Residue replacements in a minibinder against a RimJ/RimL family N-acetyltransferase

The target is a protein N-acetyltransferase of the RimJ/RimL family, from Bacillaceae.

Target sequence: MHNLITSLKNLIQRGSFITLIPYSNEYAADIVKLRNTDRARYYLHQGFEATVETQMAWTREYIEKTNDIYWVIQCNETKQIIGSTSLYEITHLQCEKGRLVIDEKVASCKPYVLEAEIMIIKVAFEKLQLKKIITSTRYDNGKMESINKRLGFVQYGFHDIRGVQYNDFVLEQENFNSKPFEKILSHWLKRGE

Starting minibinder sequence: MTLVEKAKRVFKENGIDLEEVAKQAIMKVLWEKEGESVTFILYIMDENGEYVLDKAVKQPKNQ

Here is the predicted structure of the unmutated complex.
């Protein structure tokens, strides 16, 4: 498991619209810019402004982790870093999916989030051979909740932190069906022709 | 009725106002479906940062 996770933390994975690049300090400035937007601070429950220095301090701890894979999302067309996502708290049975950020200026241009999320779900189920994925969304994040439900996530609870409710979802490996999403992605590819 | 709304109702009927709990503590509610019933389980975080079981309430699905 640890060797496989280390290998994945060095693997670039190209999709149709985006490329997942393993996070490193090369991308710290891009991440700070994305995380300091009002939307990202709100949905990630970030009460402070991130800096390159705080991000690089986090990188030093992240490098030593063997249960955490953090990616930046690169737009294939522009080569710009437009987001991030992760699998963390990885065991041999399950992981959590989170730390999703997308540049709102481009979020609706192509199905960037949908493709990135499908790609990391396949990392969890096909490469890491996990049995389930856990994710939590802020109660009012209807866009992410809709995507999660379409991917097959089912709510199993909720939690509250300082008066803010988060809805807790699980996707079991046997309930994951990527075919409807492959159809959606294929439709978007035809529109680009 | 969503299961979130049902959980809040069920705990209130059992003497626990989840909105008041949320003001005073970090909490988590889970549900487990078992045949024709659903069990709602409340955890409250203690001073050590650990979730500790506070109450579990079993309900028939159609209530």
């Amino acid at each position: 498991m640890h060797n496989l996770i280390t290998s994945l933390k060095n693997l670039i994975q190209r999709g149709s619209f985006i490329t997942l690049i393993p996070y490193s300090n090369e991308y710290a400035a891009d991440i700070v810019k994305l995380r300091n937007t009002d939307r990202a601070r709100y949905y990630l429950h970030q009460g402070f402004e991130a800096t390159v220095e705080t991000q690089m301090a986090w990188t030093r701890e992240y490098i030593e982790k063997t249960n955490d894979i953090y990616w930046v999302i690169q737009c294939n067309e522009t080569k710009q870093i437009i987001g991030s996502t992760s699998l963390y708290e990885i065991t041999h049975l399950q992981c959590e999916k989170g730390r999703l950020v997308i540049d709102e200026k481009v979020a609706s241009c192509k199905p960037y989030v949908l493709e990135a999320e499908i790609m990391i779900i396949k990392v969890a189920f096909e490469k890491l051979q996990l049995k389930k994925i856990i994710t939590s969304t802020r109660y009012d994040n209807g866009k992410m909740e809709s995507i999660n439900k379409r991917l097959g996530f089912v709510q199993y609870g909720f939690h509250d932190i300082r008066g803010v409710q988060y809805n807790d979802f699980v996707l079991e490996q046997e309930n994951f069906n990527s075919k409807p999403f492959e159809k959606i992605l294929s439709h978007w590819l035809k529109r680009g022709e | 009725m969503t299961l979130v709304e049902k959980a809040k109702r069920v705990f209130k009927e059992n003497g626990i106002d989840l909105e008041e709990v949320a003001k005073q503590a970090i909490m988590k509610v889970l549900w487990e479906k078992e045949g024709e019933s659903v069990t709602f389980i409340l955890y409250i975080m203690d001073e050590n940062g650990e979730y500790v079981l506070d109450k579990a309430v079993k309900q028939p699905k159609n209530q």

All structures and changes in binding described here are computed predictions, not laboratory measurements.

1. The Ala22→Arg variant is predicted to bind about as strongly as the starting design, which remains the reference. On the binder's second helix, alanine rests against target Asp160. Arginine adds a salt bridge to that residue and reaches target Gly163, hydrogen bonding to its backbone. The cost of ordering a long, flexible side chain may offset these gains.

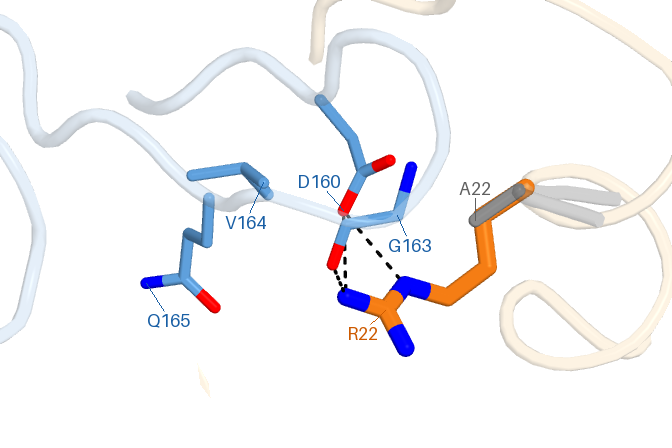
Ala22→Arg, with the old side chain in gray, the new one in orange, and target Asp160, Gly163, Val164 and Gln165 in blue. Each close-up shows one of several predicted models, with close polar atoms joined by dashes; the discussion ignores those that don't recur across predictions.

2. For Lys8→His + Val29→His, the model indicates severely impaired binding. Lys8, on the binder's first helix, only grazes target Gln165, whereas Val29, on its first strand, shares a backbone hydrogen bond with target Phe158 and lies against it. The variant cannot be placed reliably on the target. Disruption of the strand pairing is plausible, but this round does not separate the two replacements.

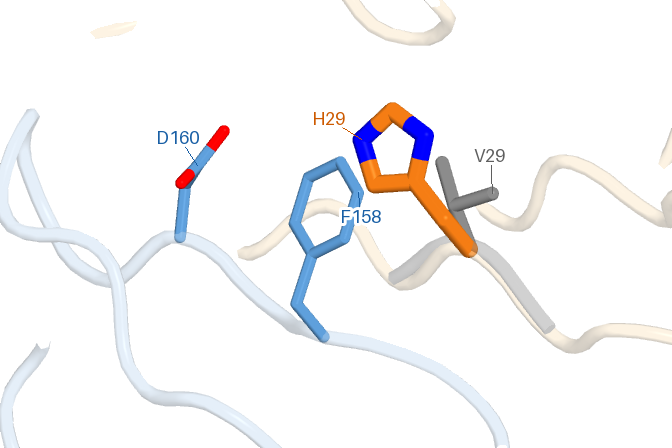
Val29→His, with target Phe158 and Asp160.

3. For the binder carrying Ala25→Phe, the computed association is on par with the reference. Both side chains at this loop position merely brush target Asp160, so the added ring appears to find no surface to cover.

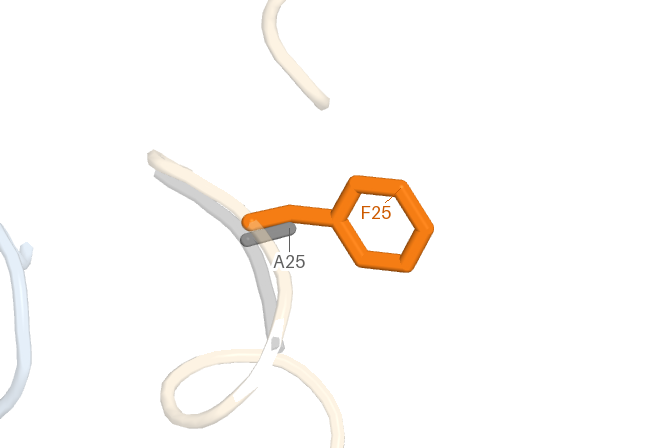
Ala25→Phe, with no target residue near enough to be drawn.

4. Ala22→Arg + Leu30→Arg makes the binder superior in predicted binding, and the pair is carried forward. Binder Arg22 repeats its contacts from round 1. On the first strand, Arg30 keeps leucine's contact with target Tyr156 and adds a salt bridge to target Asp168. Since Ala22→Arg alone is neutral, the gain points to position 30, although it could stem from removing leucine as well as from adding a charge.

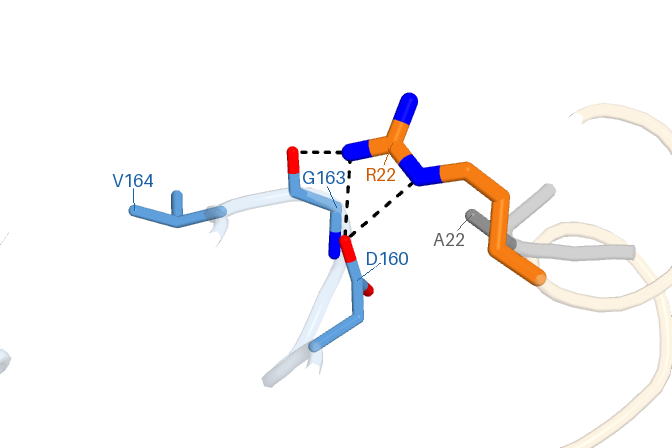
Ala22→Arg, with target Asp160, Gly163 and Val164.

5. Introduced into the binder, Ile26→Asp + Ile44→Leu improves the modelled affinity, giving a new reference. In the loop before the first strand, isoleucine scarcely meets target Asp160, while aspartate settles against target Ile161 and hydrogen bonds to the backbone of target Arg162. A short carboxylate is well suited to accepting such bonds. Binder Arg22 meanwhile stops packing against target Gly163. Position 44, on the second strand, has no lasting target contact in either form, so aspartate is the likelier contributor.

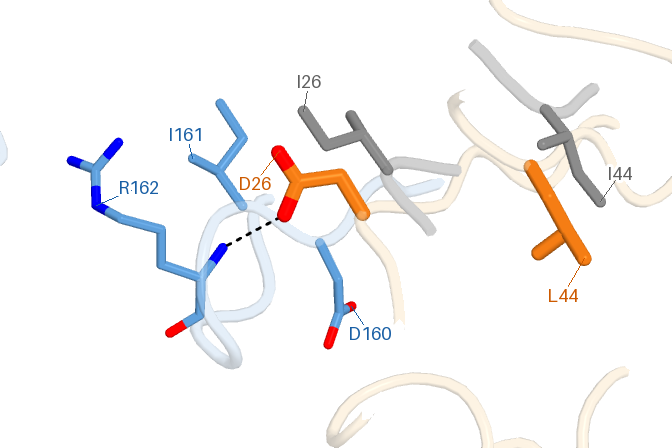
Ile26→Asp + Ile44→Leu, with target Asp160, Ile161 and Arg162.

6. The Asp26→Pro + Trp31→His variant is expected to bind less strongly than the reference. Proline gives up the loop's contacts with target Ile161 and Arg162. On the binder's first strand, Trp31 spreads across target Gln155, Tyr156, Gly157 and Phe158 and hydrogen bonds to the Gln155 backbone, whereas the smaller histidine retains only the backbone pairing with Tyr156. Binder Leu3 takes up part of the vacated surface, and binder Arg30 loses its packing against target Asp168. Either replacement could account for the decline.

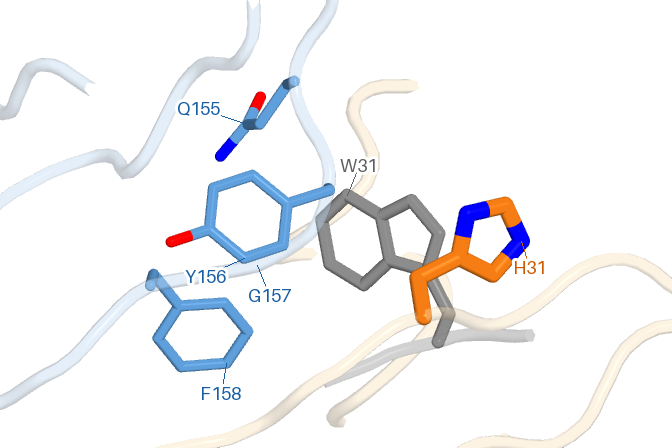
Trp31→His, with target Gln155, Tyr156, Gly157 and Phe158.

7. The prediction for Asp26→Ile + Arg30→Leu is greatly impaired binding. Restoring these starting residues removes the loop's hold on target Ile161 and Arg162, along with the salt bridge to target Asp168. Binder Leu44 is still present, so it evidently cannot sustain the earlier gains without them.

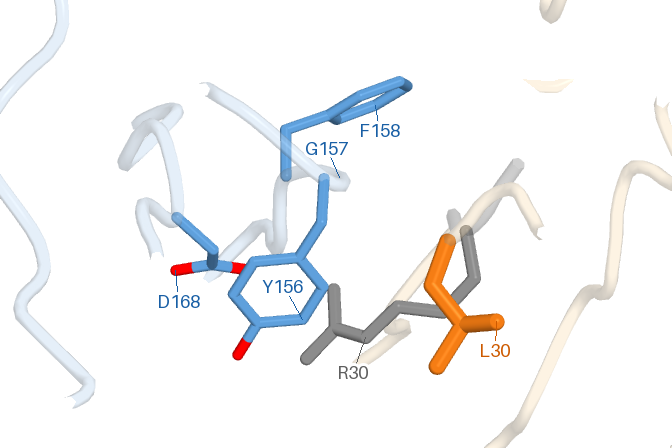
Arg30→Leu, with target Tyr156, Gly157, Phe158 and Asp168.

8. With Asp26→Tyr, the modelled association is strongly disfavored relative to the reference. Tyrosine still lies against target Ile161, but the hydrogen bond to the backbone of target Arg162 disappears. This single replacement isolates the value of binder Asp26 and suggests that a compact acceptor serves here better than bulk.

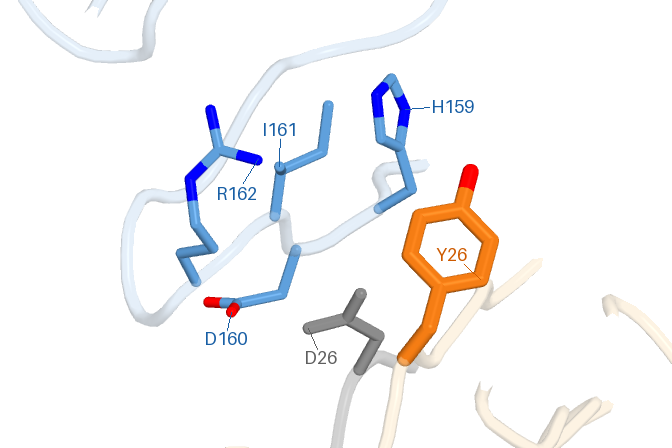
Asp26→Tyr, with target His159, Asp160, Ile161 and Arg162.

9. In predicted binding, Arg30→Val leaves the binder level with the reference, which keeps arginine. Valine preserves the contact with target Tyr156 but forms no salt bridge to target Asp168, so that bridge seems dispensable. Valine's β-branched side chain favors strand geometry more than leucine's does, which may compensate for the missing charge.

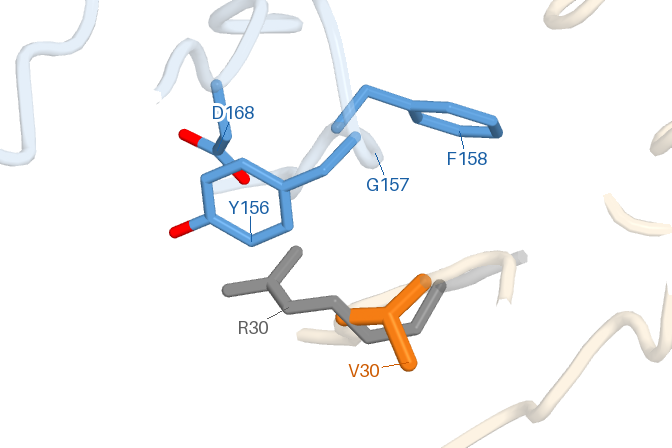
Arg30→Val, with target Tyr156, Gly157, Phe158 and Asp168.

10. Introducing Val4→His + Trp31→His compromises the computed affinity. On the binder's first helix, His4 keeps valine's contact with target Phe158 and adds a hydrogen bond to target Gln165. Binder His31 again loses tryptophan's broad coverage, and fresh contacts from binder Leu3 and Ala7 do not rescue the variant. Both rounds containing Trp31→His fare worse, which implicates the lost indole ring, though neither tests it alone.

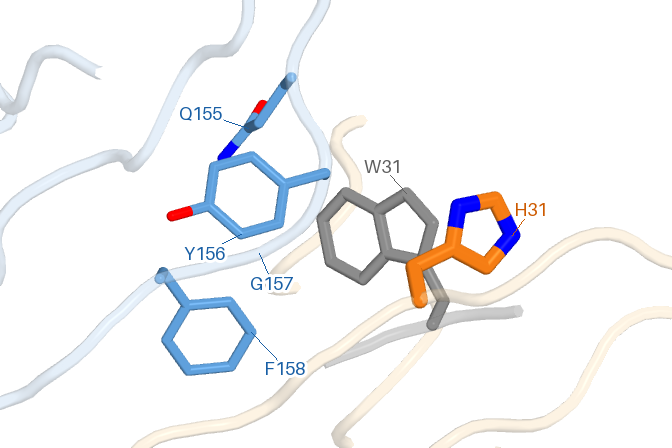
Trp31→His, with target Gln155, Tyr156, Gly157 and Phe158.

11. The Val29→Ala variant is predicted to bind more weakly than the reference. Alanine keeps both the backbone hydrogen bond and the contact with target Phe158, while binder Arg30 trades its packing against target Asp168 for a bond to the Phe158 backbone. These contacts do not clearly explain the loss. Alanine may bury less of the aromatic ring and support the strand less well.

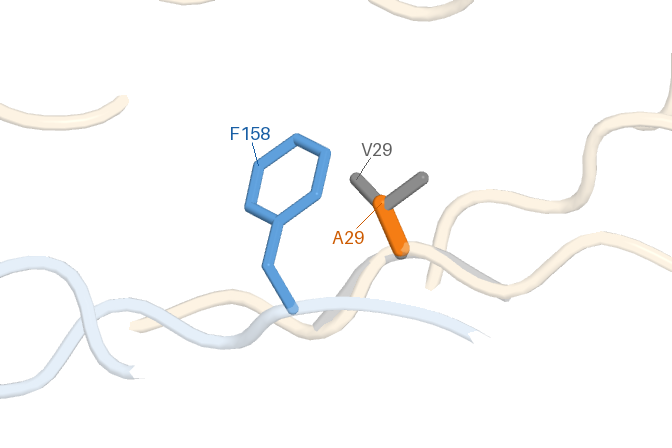
Val29→Ala, with target Phe158.

12. For Asp26→Phe + Lys28→Val, the model reports sharply impaired binding. On the first strand, valine meets target His159 as lysine does. Phenylalanine, however, abandons target Ile161 and Arg162 and only skims target Asp160. The parallel with round 8 makes the loss of aspartate the probable cause, without excluding a cost from valine.

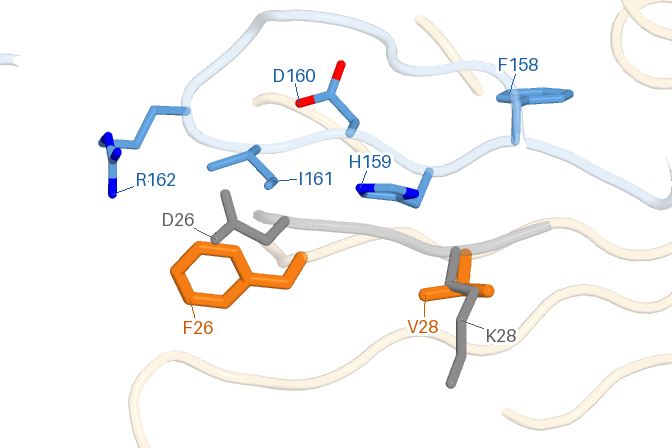
Asp26→Phe + Lys28→Val, with target Phe158, His159, Asp160, Ile161 and Arg162.

13. For the binder carrying Leu18→Tyr + Met27→His, the expected association is comparable to the reference, and neither replacement is kept. On the second helix, tyrosine makes fuller contact with target Phe158 than leucine does. On the first strand, histidine preserves methionine's packing and backbone pairing with target Asp160, although binder Arg22 no longer packs there. Gains and losses may simply cancel.

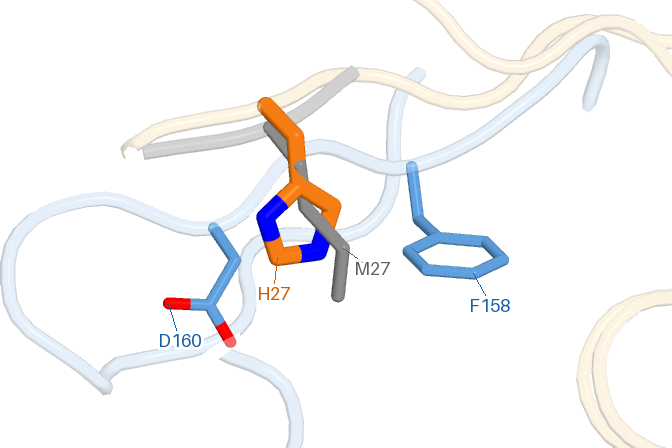
Met27→His, with target Phe158 and Asp160.

14. Val4→Glu makes the binder superior to the reference in modelled binding and is carried forward. Glutamate maintains the contact with target Phe158 and hydrogen bonds to target Gln155 and Gln165, plausibly because its aliphatic stem suits the ring and its carboxylate suits the amides. Binder Arg22 shifts its hydrogen bond from target Gly163 to Gln165, and binder Asp26 picks up the Gly163 backbone despite nearing the like charge of target Asp160. Binder Met27 ceases to pack against Asp160.

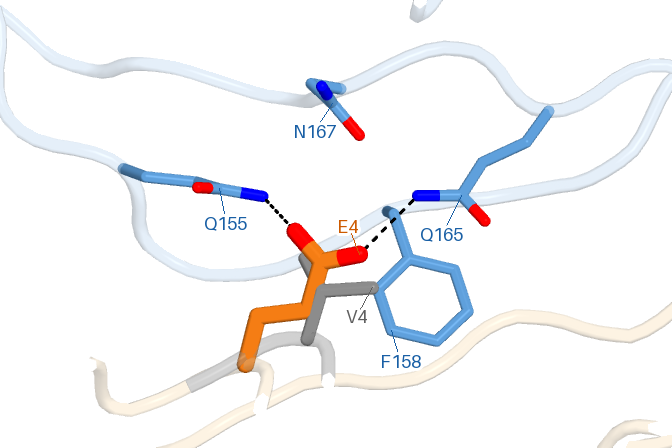
Val4→Glu, with target Gln155, Phe158, Gln165 and Asn167.

15. Introduced together, Arg22→Glu + Tyr51→Phe lowers the predicted affinity. Glutamate replaces the salt bridge to target Asp160 with a close approach of like charges. On the third strand, phenylalanine lacks tyrosine's hydroxyl and loses its hydrogen bond to the Asp160 backbone. Binder Glu4 and Asp26 also lose their bonds to target Gln155 and Gly163, respectively. Repulsion and the missing hydroxyl may both contribute.

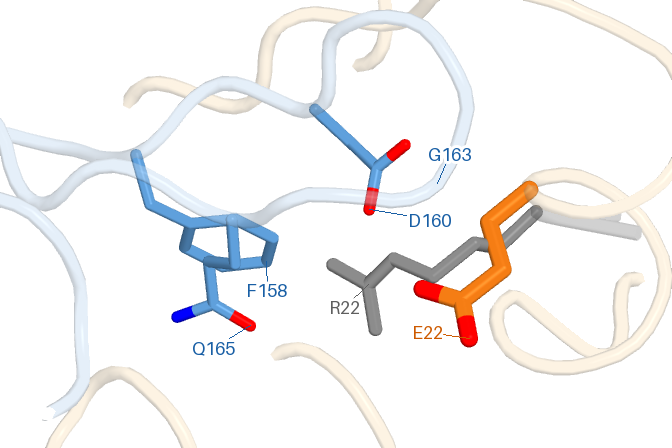
Arg22→Glu, with target Phe158, Asp160, Gly163 and Gln165.

The best design is the reference from round 14, carrying Val4→Glu + Ala22→Arg + Ile26→Asp + Leu30→Arg + Ile44→Leu. It is predicted to bind far better than the starting design, and its interface is modelled with confidence.

Final sequence: MTLEEKAKRVFKENGIDLEEVRKQADMKVRWEKEGESVTFILYLMDENGEYVLDKAVKQPKNQ

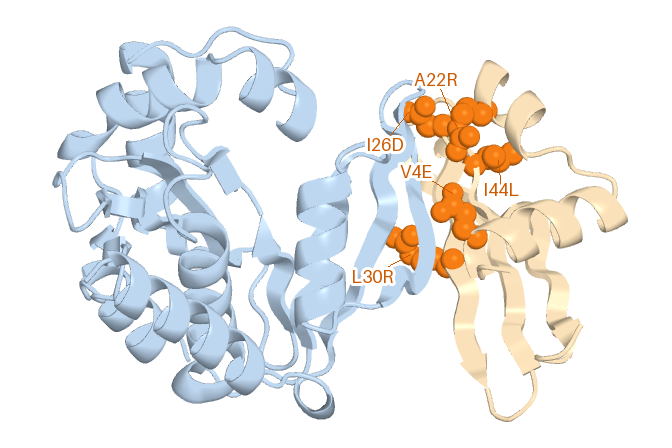
The final complex, with the target in pale blue, the binder in pale orange, and side chains that differ from the start as orange spheres.

Against this target, the predictions favor a binder strand whose positions 27, 29 and 31 pair with the backbone of target Asp160, Phe158 and Tyr156. On that strand they prefer valine at 29 and, on evidence from paired replacements, a large aromatic such as tryptophan at 31, while 30 accepts arginine or valine. Around it they favor two carboxylates: aspartate at 26 for the backbone of the target's Arg162–Gly163 loop, and glutamate at 4 for target Gln155 and Gln165. Binder Arg22 and Tyr51 appear worth keeping beside target Asp160.

The predictions argue against bulky or nonpolar residues at binder position 26 and against shrinking 29 to alanine. Less certainly, since these were tested only in pairs, they disfavor histidine at 29 or 31, an acid at 22, and removal of the hydroxyl at 51.